# Mutating an antibody Fv against a Halobacillus PqqD family chaperone

A lone tryptophan stands out in a binding site otherwise rich in glutamates and spread over helices, strands and loops. The site belongs to our target, a PqqD family peptide modification chaperone from Halobacillus.

Target sequence: MRPLLKRKKQYEVVEMDKEWMVLDLEAYTITTLNEVGSFCWSILHEDKSLEDMVEMVAEEYRMEPRDVEHDVTLFINKMKHVGLIEHVS

Starting antibody Fv: VH: EVKLVESGGGLVKPGGSLKLSCAASGFLLQYYRMSWIRQTPEKRLEWVATISSMTQATYYPDSVKGRFTISKDNARNTLYLQMSSLRSGDTALYYCTRPAITDAGSNVWGQGTTVTVSS VL: DVLMTQTPLSLPVSLGDQASISCRSSQSLVTSDGTNRVEWYLQKPGQSPKLLIYKASNRASGVPDRFSGSGSGTDFTLKISRVEAEDLGVYYCFQRLYGLYTFGSGTKLEIK

Computed backbone of the complex, before any changes:
């Protein structure tokens, strides 16, 4: 059983040229995502493990899983740090 | 319930064009990688097109590249396959599919729509 | 393109027999994470294909444990330990390496 990640709540998203901004209207914060980060955010419309996200990013960009794992991990760590995602208990 | 329903198949002459539709329900098409797969009269399965979930990138085998265009309309939750320069070898039952990447339970196929290319 | 060579093309069996279907790829289907990008499908008469096995050996949800997949690299096998009437139909192997997809030619499982 692999630990899952989820969005903490519903957030508003503004898309500009394949880059998204995630708005937390309760905390008054804006988090800007690059293209790969925006893709990672989009696949979290359902709960996903790190391994699931790596596979989805690798297939989307036609790369080896090891070549994208670092960037996916950085996305997850950033989003956990700013409080937008959490582990599913 | 997750469901895919294809339509738009029919009889068309060689060199003709046809546009297939696939209506999705029970999920939002925008979040999923989607494919068209066809089954020939000899019962072979052939992949013909894929569109990525977000980037709108499209992929085709050489056999249809330049002749077929996959697209989607997220507002209508509908996937399309525009076919042109049709040949007798394109005669098949065309399935709309949502391939599973990580959760095999999310693999979905429609019932297909038949395309017949005949003079 | 990756060629998927499937054998046998026809497999007559008696109910209760073990069945074994082979699929060989023209190149390795393993990625850097150690997974094999191979799936098995069953198409019963009058139905669309259904996923049985993903990543070479994982059973899809609701698939009985009499189905098993094995293999790595270029050689893959689907086994049915005790064939039941509901298992009859055409089995396809499928590769999904790097977003370019190929099916094997199919194996028809039928009563002898």
């Amino acid at each position: 059983m692999r630990p899952l990640l989820k969005r903490k709540k519903q957030y508003e998203v503004v898309e500009m040229d394949k880059e998204w901004m995630v708005l937390d209207l309760e905390a008054y914060t804006i988090t800007t995502l690059n293209e790969v980060g925006s893709f990672c955010w989009s696949i979290l419309h359902e709960d996903k493990s790190l391994e699931d996200m790596v596979e989805m990013v690798a297939e989307e960009y036609r790369m080896e899983p090891r070549d994208v794992e670092h960037d996916v991990t950085l996305f997850i760590n950033k989003m956990k740090h700013v409080g937008l995602i959490e582990h599913v208990s | 319930e997750v469901k895919l329903v294809e339509s738009g198949g029919g009889l068309v002459k060689p060199g003709g064009s046809l546009k297939l539709s696939c209506a999705a329900s029970g999920f939002l098409l925008q979040y999923y990688r989607m494919s068209w797969i066809r089954q020939t009269p000899e019962k072979r399965l052939e992949w013909v097109a894929t569109i990525s979930s977000m980037t709108q990138a499209t992929y085709y085998p050489d056999s249809v590249k330049g002749r077929f265009t996959i697209s989607k309309d997220n507002a209508r939750n509908t996937l399309y396959l525009q076919m042109s320069s049709l040949r007798s070898g394109d005669t098949a039952l065309y399935y709309c599919t949502r391939p599973a990447i990580t959760d095999a339970g999310s693999n979905v196929w429609g019932q297909g729509t038949t395309v017949t290319v005949s003079s | 393109d990756v060629l998927m060579t499937q054998t046998p093309l026809s497999l007559p069996v008696s109910l209760g027999d073990q069945a074994s279907i082979s699929c060989r790829s023209s190149q390795s289907l393993v990625t850097s994470d150690g997974t094999n990008r191979v799936e098995w499908y069953l198409q019963k008469p009058g139905q669309s294909p259904k996923l049985l096995i993903y990543k070479a050996s994982n059973r899809a949800s609701g698939v009985p444990d009499r189905f098993s997949g094995s293999g790595s690299g270029t050689d893959f096998t689907l086994k049915i330990s005790r064939v039941e009437a509901e298992d009859l139909g055409v089995y396809y192997c499928f590769q999904r390496l790097y977003g370019l997809y190929t099916f094997g030619s199919g194996t028809k499982l039928e009563i002898k």

Every structure and change in binding described here is computed, not measured. Binder residues carry the label VH or VL, and numbering runs sequentially along each chain instead of following an antibody scheme. Each design is made from the best one so far, the incumbent, and compared with it.

In the starting model, VH faces target Trp20, His45 and Glu60, while VL lies along the stretch from target Glu55 to Arg66.

1. With VH tyrosine 32 to threonine and VH methionine 54 to threonine, predicted affinity for the target decreases. In the incumbent, VH Tyr32 in CDR-H1 rests against target His45 and hydrogen-bonds to it and to Glu46. VH Met54 in CDR-H2 lies against target Trp20, Ser38 and Ser42. Threonine may be too short for either role, but the variant has no reliable structure, and the two effects cannot be separated. Neither mutation is kept.

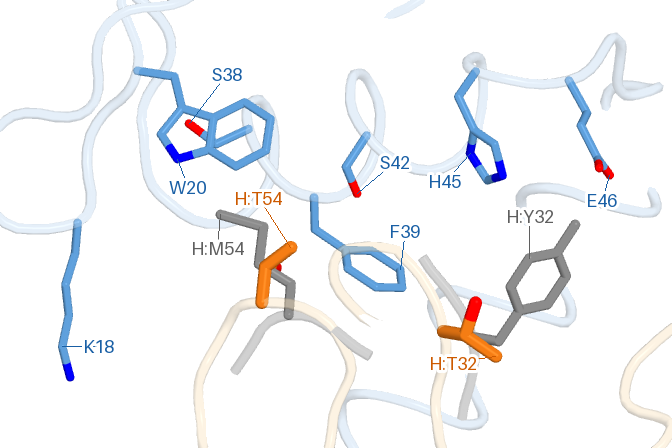
VH tyrosine 32 to threonine and methionine 54 to threonine, with old side chains in gray, new ones in orange, and target residues including Trp20, His45 and Glu46 in blue. Here and below, any dashes link polar atoms that lie close in one sampled model; the description keeps to bonds found in a majority of the models.

2. If VH methionine 54 is changed to glutamate, the Fv is expected to bind far worse. The model cannot place this variant with confidence, so we reason from the old contacts. Methionine offers target Trp20 a flexible, nonpolar surface, whereas a carboxylate there would probably lose water without adequate compensation, close to an already acidic surface. Methionine stays.

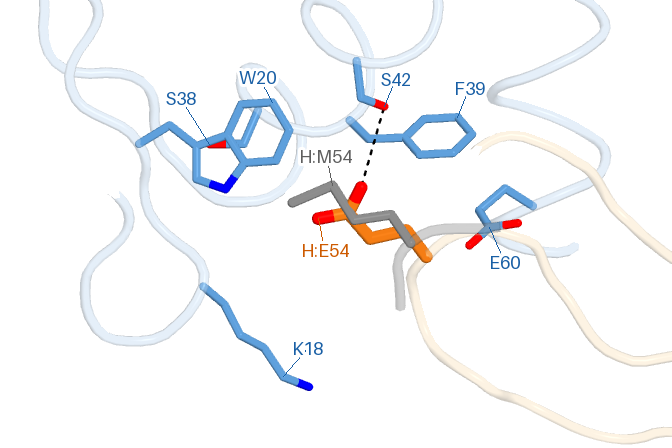
VH methionine 54 to glutamate, with target Trp20, Ser38, Phe39, Ser42 and Glu60.

3. The prediction for VH tyrosine 31 to serine places it below the incumbent. This CDR-H1 position touches target His45 both before and after the mutation, so the loss is not a matter of a missing partner. A plausible reading is that an aromatic ring covers the histidine more fully than a small serine can. The mutation is dropped.

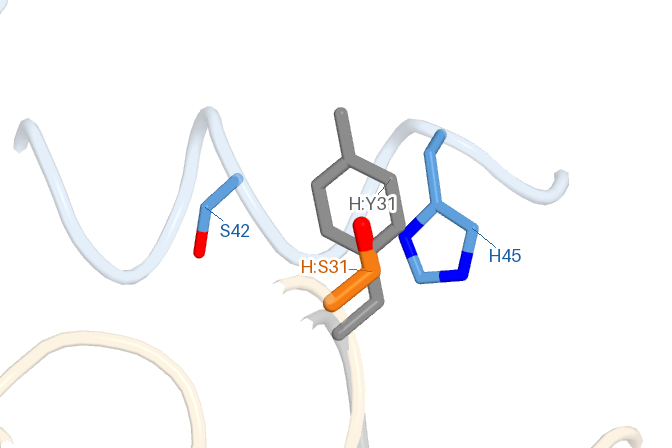
VH tyrosine 31 to serine, with target Ser42 and His45.

4. Binding is evaluated for VL arginine 96 to lysine, which is predicted to hurt it. VL Arg96 in CDR-L3 forms a salt bridge with target Glu59, and the lysine's contacts are uncertain. Lysine preserves the charge, which suggests that the reach or hydrogen-bonding geometry of arginine's guanidinium group also matters. The incumbent stands.

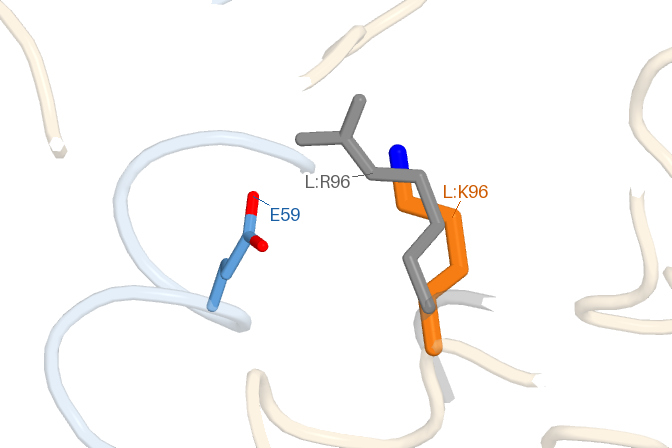
VL arginine 96 to lysine, with target Glu59.

5. With VL leucine 100 to proline, computed affinity falls sharply. VL Leu100 in CDR-L3 leans on target Arg62, whose long side chain offers nonpolar surface as well as charge. No dependable structure emerges for the variant. Proline restricts the backbone and lacks an amide hydrogen, so it may distort the loop in addition to giving up that packing. Leucine is retained.

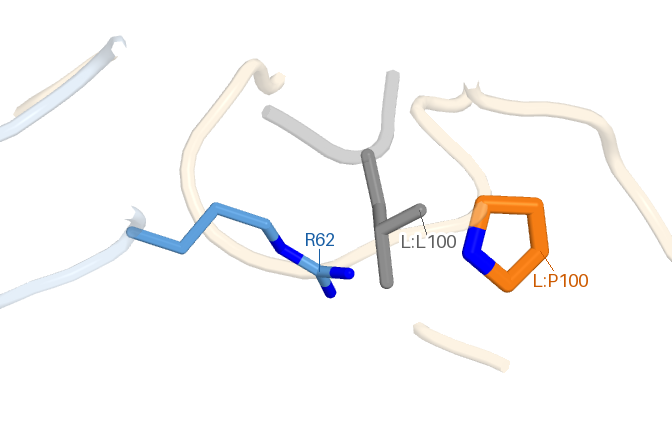
VL leucine 100 to proline, overlaid on the incumbent's pose, with target Arg62.

6. If VH tyrosine 31 to arginine and VH tyrosine 59 to leucine are made together, the Fv is predicted to bind worse. VH Tyr31 normally meets target His45, and VH Tyr59 in CDR-H2 meets target Arg62. Flat rings make good partners for both histidine and arginine, so either loss could be responsible. The binding arrangement is too uncertain to say more, and both mutations are discarded.

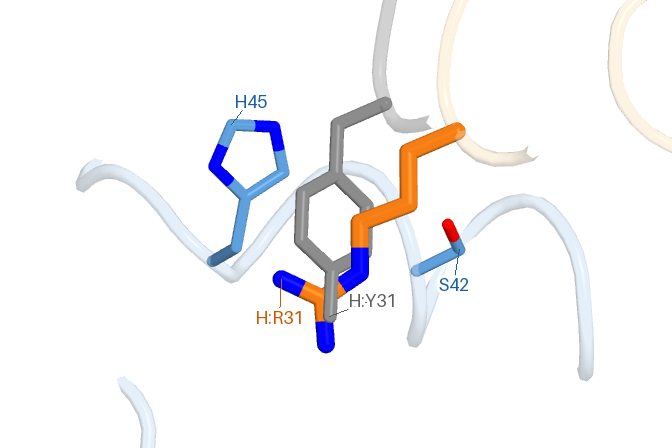
VH tyrosine 31 to arginine, with target Ser42 and His45.

7. Modelling VH serine 53 to tryptophan places it below the incumbent. This CDR-H2 serine only grazes target Phe39 and Glu60, but light contact does not guarantee spare room. The bulky indole may crowd the interface, although there is no trustworthy structure to confirm it. Serine stays.

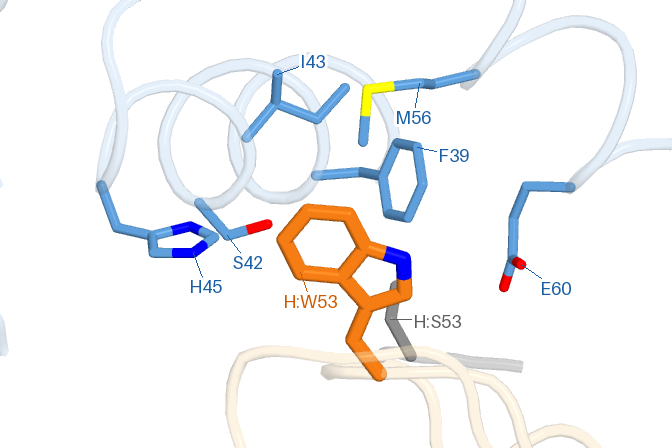
VH serine 53 to tryptophan, with target Phe39, Ser42, Ile43, His45, Met56 and Glu60.

8. When evaluated, VL valine 38 to leucine neither helps nor hurts predicted binding appreciably. Neither side chain makes a lasting contact with the target from this CDR-L1 position, which probably explains why the conservative exchange matters so little. The incumbent keeps its valine.

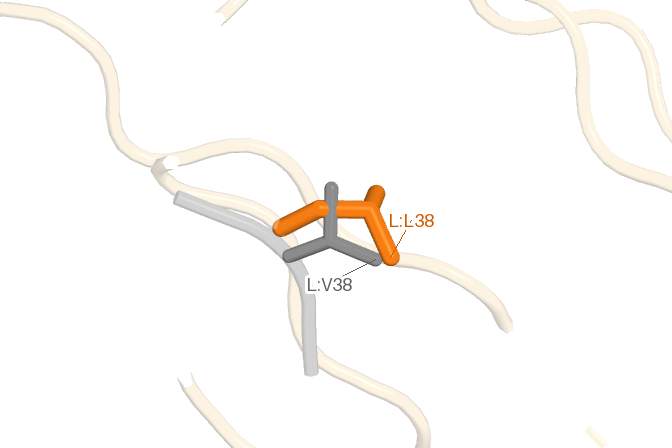
VL valine 38 to leucine, with no target residue near enough to draw.

9. With VH tyrosine 31 to lysine and VL lysine 55 to aspartate, affinity is expected to drop steeply. The first mutation removes the ring beside target His45. The second, in CDR-L2, replaces a salt-bridge partner of target Glu55 with a negative charge. Repulsion is a reasonable suspect, but the VL mutation is not tested alone and the variant's contacts are unresolved. Neither is carried forward.

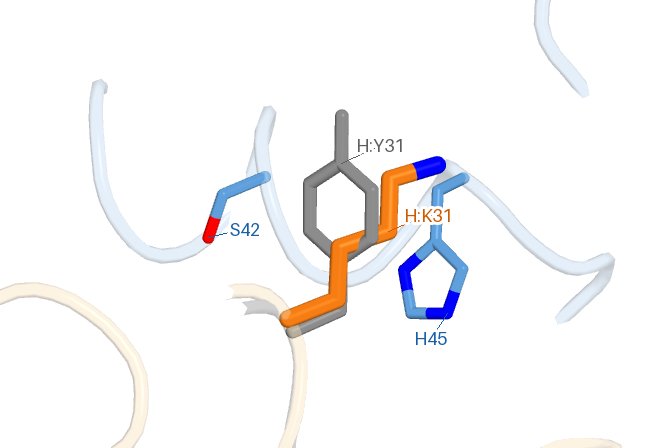
VH tyrosine 31 to lysine, overlaid on the incumbent's pose, with target Ser42 and His45.

10. If VH tyrosine 32 is changed to lysine, the modelled Fv binds worse. Lysine could in principle pair with target Glu46, but the model settles on no convincing arrangement. Together with design 1, this suggests that the position benefits from tyrosine's combination of a ring against target His45 and hydrogen bonds to His45 and Glu46. Tyrosine remains.

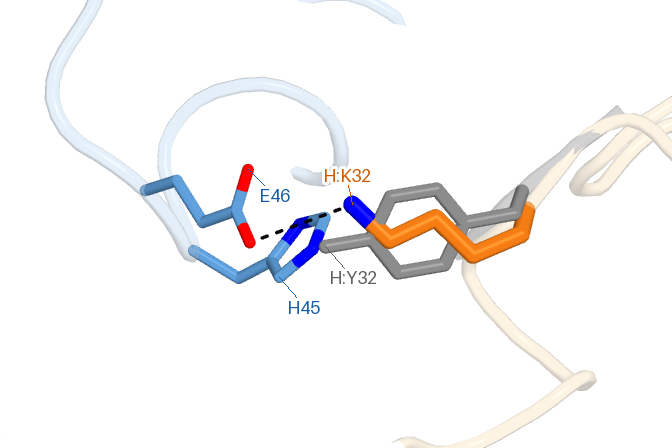
VH tyrosine 32 to lysine, with target His45 and Glu46.

11. The prediction for VL threonine 35 to isoleucine places it above the incumbent. Both residues merely brush target Glu55 from CDR-L1. Elsewhere, target Glu59 loses its salt bridge to VL Arg37 and its hydrogen bond to VL Tyr101, so the contacts do not explain the gain. This design becomes the incumbent, carrying VL Ile35 forward.

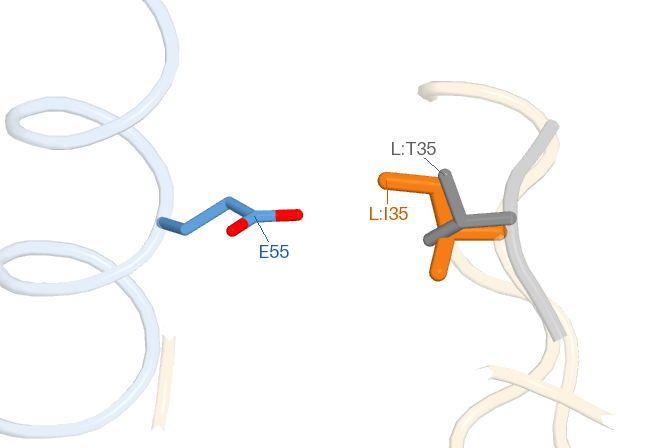
VL threonine 35 to isoleucine, with target Glu55.

12. Binding is evaluated for VL aspartate 33 to isoleucine, which hurts it in the model. The mutation removes a CDR-L1 negative charge near target Glu55 and preserves packing against target Pro65. VL Ile35 also settles against target Glu55, and VL Tyr101 regains its hydrogen bond to target Glu59. However, VL Leu100 loses contact with target Arg62. That loss, or a changed loop shape, may outweigh the apparent benefits. Aspartate stays.

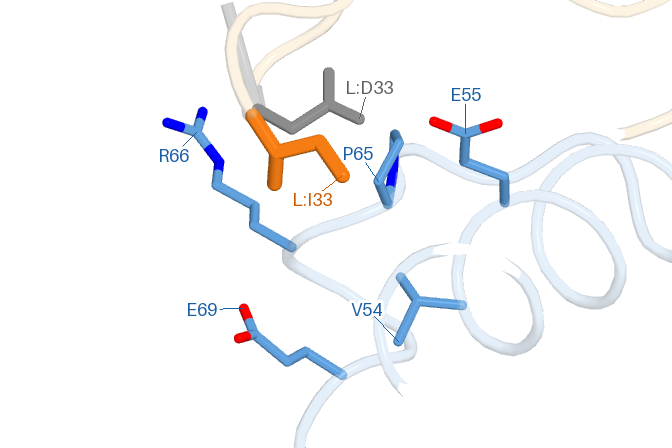
VL aspartate 33 to isoleucine, with target Glu55, Pro65 and Arg66.

13. With VH methionine 54 to phenylalanine, predicted affinity increases. In the incumbent, the methionine touches target Trp20 and Ser42. Phenylalanine lies against target Lys18, Trp20, Ser38 and Phe39, and its backbone hydrogen-bonds to target Glu60, although VH Ile101 loses contact with target Met56. This partly aromatic patch seems to prefer a large nonpolar side chain, consistent with the threonine and glutamate results. VH Phe54 joins VL Ile35 in the new incumbent.

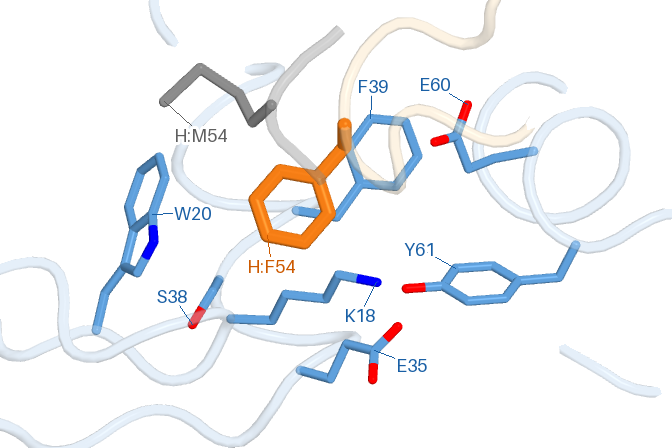
VH methionine 54 to phenylalanine, with target Lys18, Trp20, Ser38, Phe39 and Glu60.

14. If VH serine 52 is changed to arginine, the Fv is expected to bind worse. This CDR-H2 serine hydrogen-bonds to target Glu60. Arginine lies along that glutamate and bonds to its backbone without forming a salt bridge, while VH Thr55 loses its own hydrogen bond to it. CDR-H3 gains packing against target Met56 and Glu59, but apparently too little to offset the disturbed polar network. The mutation is not kept.

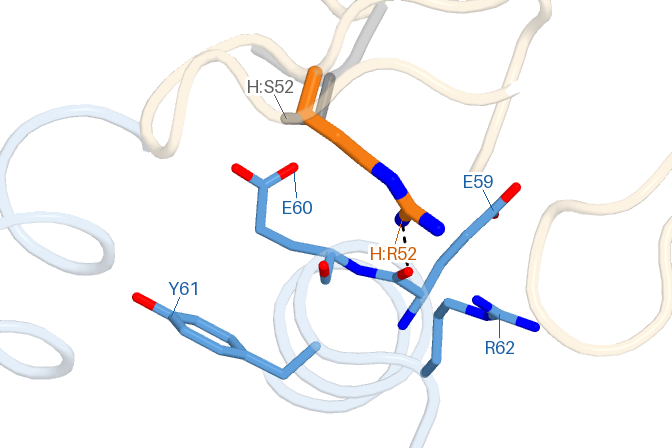
VH serine 52 to arginine, with target Glu59, Glu60, Tyr61 and Arg62.

15. Modelling VH glutamine 30 to arginine together with VH isoleucine 101 to valine places the pair above the incumbent. In CDR-H1, the glutamine has no stable partner, whereas arginine forms a salt bridge with target Glu15. In CDR-H3, the isoleucine only skims target Lys48, whereas valine sits against target Met56, as VH Thr102 now does too. The new charge pair, a closer loop fit or both may account for the gain. Both mutations enter the incumbent.

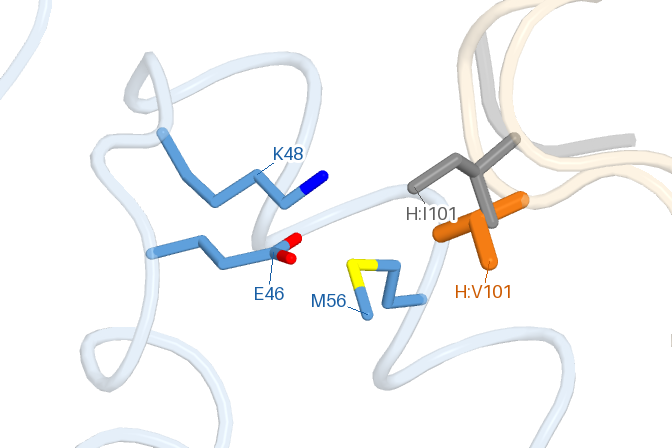
VH isoleucine 101 to valine, with target Glu46, Lys48 and Met56.

16. When evaluated, VL serine 32 to alanine hurts predicted binding. This CDR-L1 serine hydrogen-bonds to target Glu64 and to the backbone of target Arg66, against which it also rests. Alanine retains only the bond from its own backbone to Glu64, and VH Thr102 slips away from target Met56. The missing hydroxyl is the likeliest cause, and serine stays.

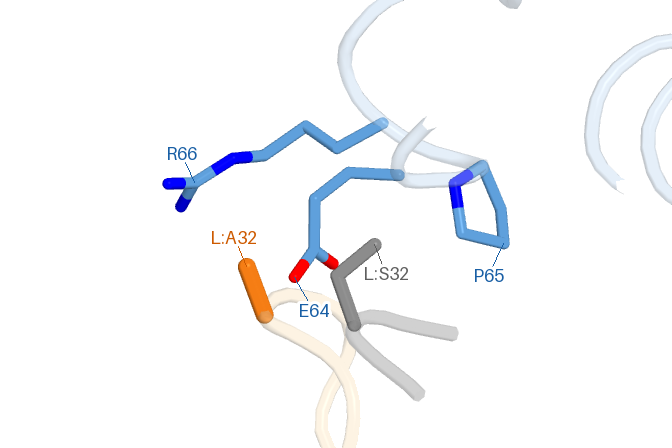
VL serine 32 to alanine, with target Glu64, Pro65 and Arg66.

The best overall is design 15, which combines VL threonine 35 to isoleucine with VH glutamine 30 to arginine, VH methionine 54 to phenylalanine and VH isoleucine 101 to valine. It is predicted to bind far better than the starting Fv, and its interface is modelled with confidence.

Final Fv: VH: EVKLVESGGGLVKPGGSLKLSCAASGFLLRYYRMSWIRQTPEKRLEWVATISSFTQATYYPDSVKGRFTISKDNARNTLYLQMSSLRSGDTALYYCTRPAVTDAGSNVWGQGTTVTVSS VL: DVLMTQTPLSLPVSLGDQASISCRSSQSLVTSDGINRVEWYLQKPGQSPKLLIYKASNRASGVPDRFSGSGSGTDFTLKISRVEAEDLGVYYCFQRLYGLYTFGSGTKLEIK

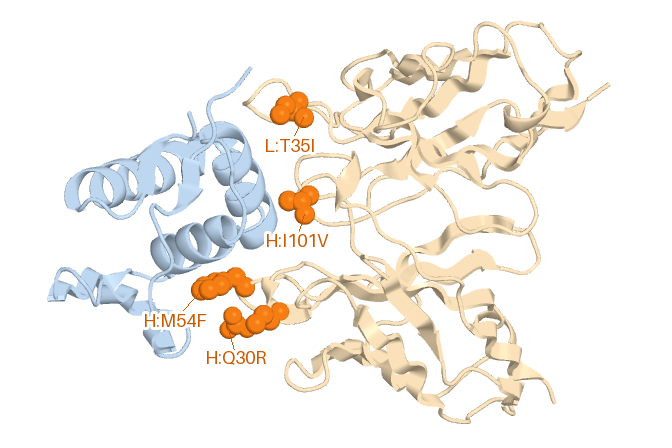
The whole final complex, with the target in pale blue, the binder in pale orange, and side chains that differ from the start as orange spheres.

Against this target, the predictions favor aromatic side chains opposite the target's own rings: phenylalanine at VH 54 for Trp20 and Phe39, and tyrosines at VH 31 and VH 32 for His45. Further packing comes from VL Leu100 and VH Tyr59 against target Arg62, and from VH Val101 against target Met56. Isoleucine is favored at VL 35, for reasons the contacts leave open.

The target's glutamates call for two kinds of partner. In the best model, Glu55 pairs with VL Arg37 and VL Lys55, Glu59 with VH Arg33 and VL Arg96, and Glu15 with VH Arg30, whose contribution cannot be separated from that of VH Val101. Target Glu60 and Glu64 instead take hydroxyl groups, notably the serines at VH 52, VH 53 and VL 32.

The predictions argue against an acid at VH 54, bulk at VH 52 or VH 53, proline at VL 100, and loss of the CDR-H1 tyrosines or the VL 32 hydroxyl. They also caution against reasoning from charge alone, since they prefer arginine to lysine at VL 96, and aspartate to isoleucine at VL 33 despite the nearby target Glu55.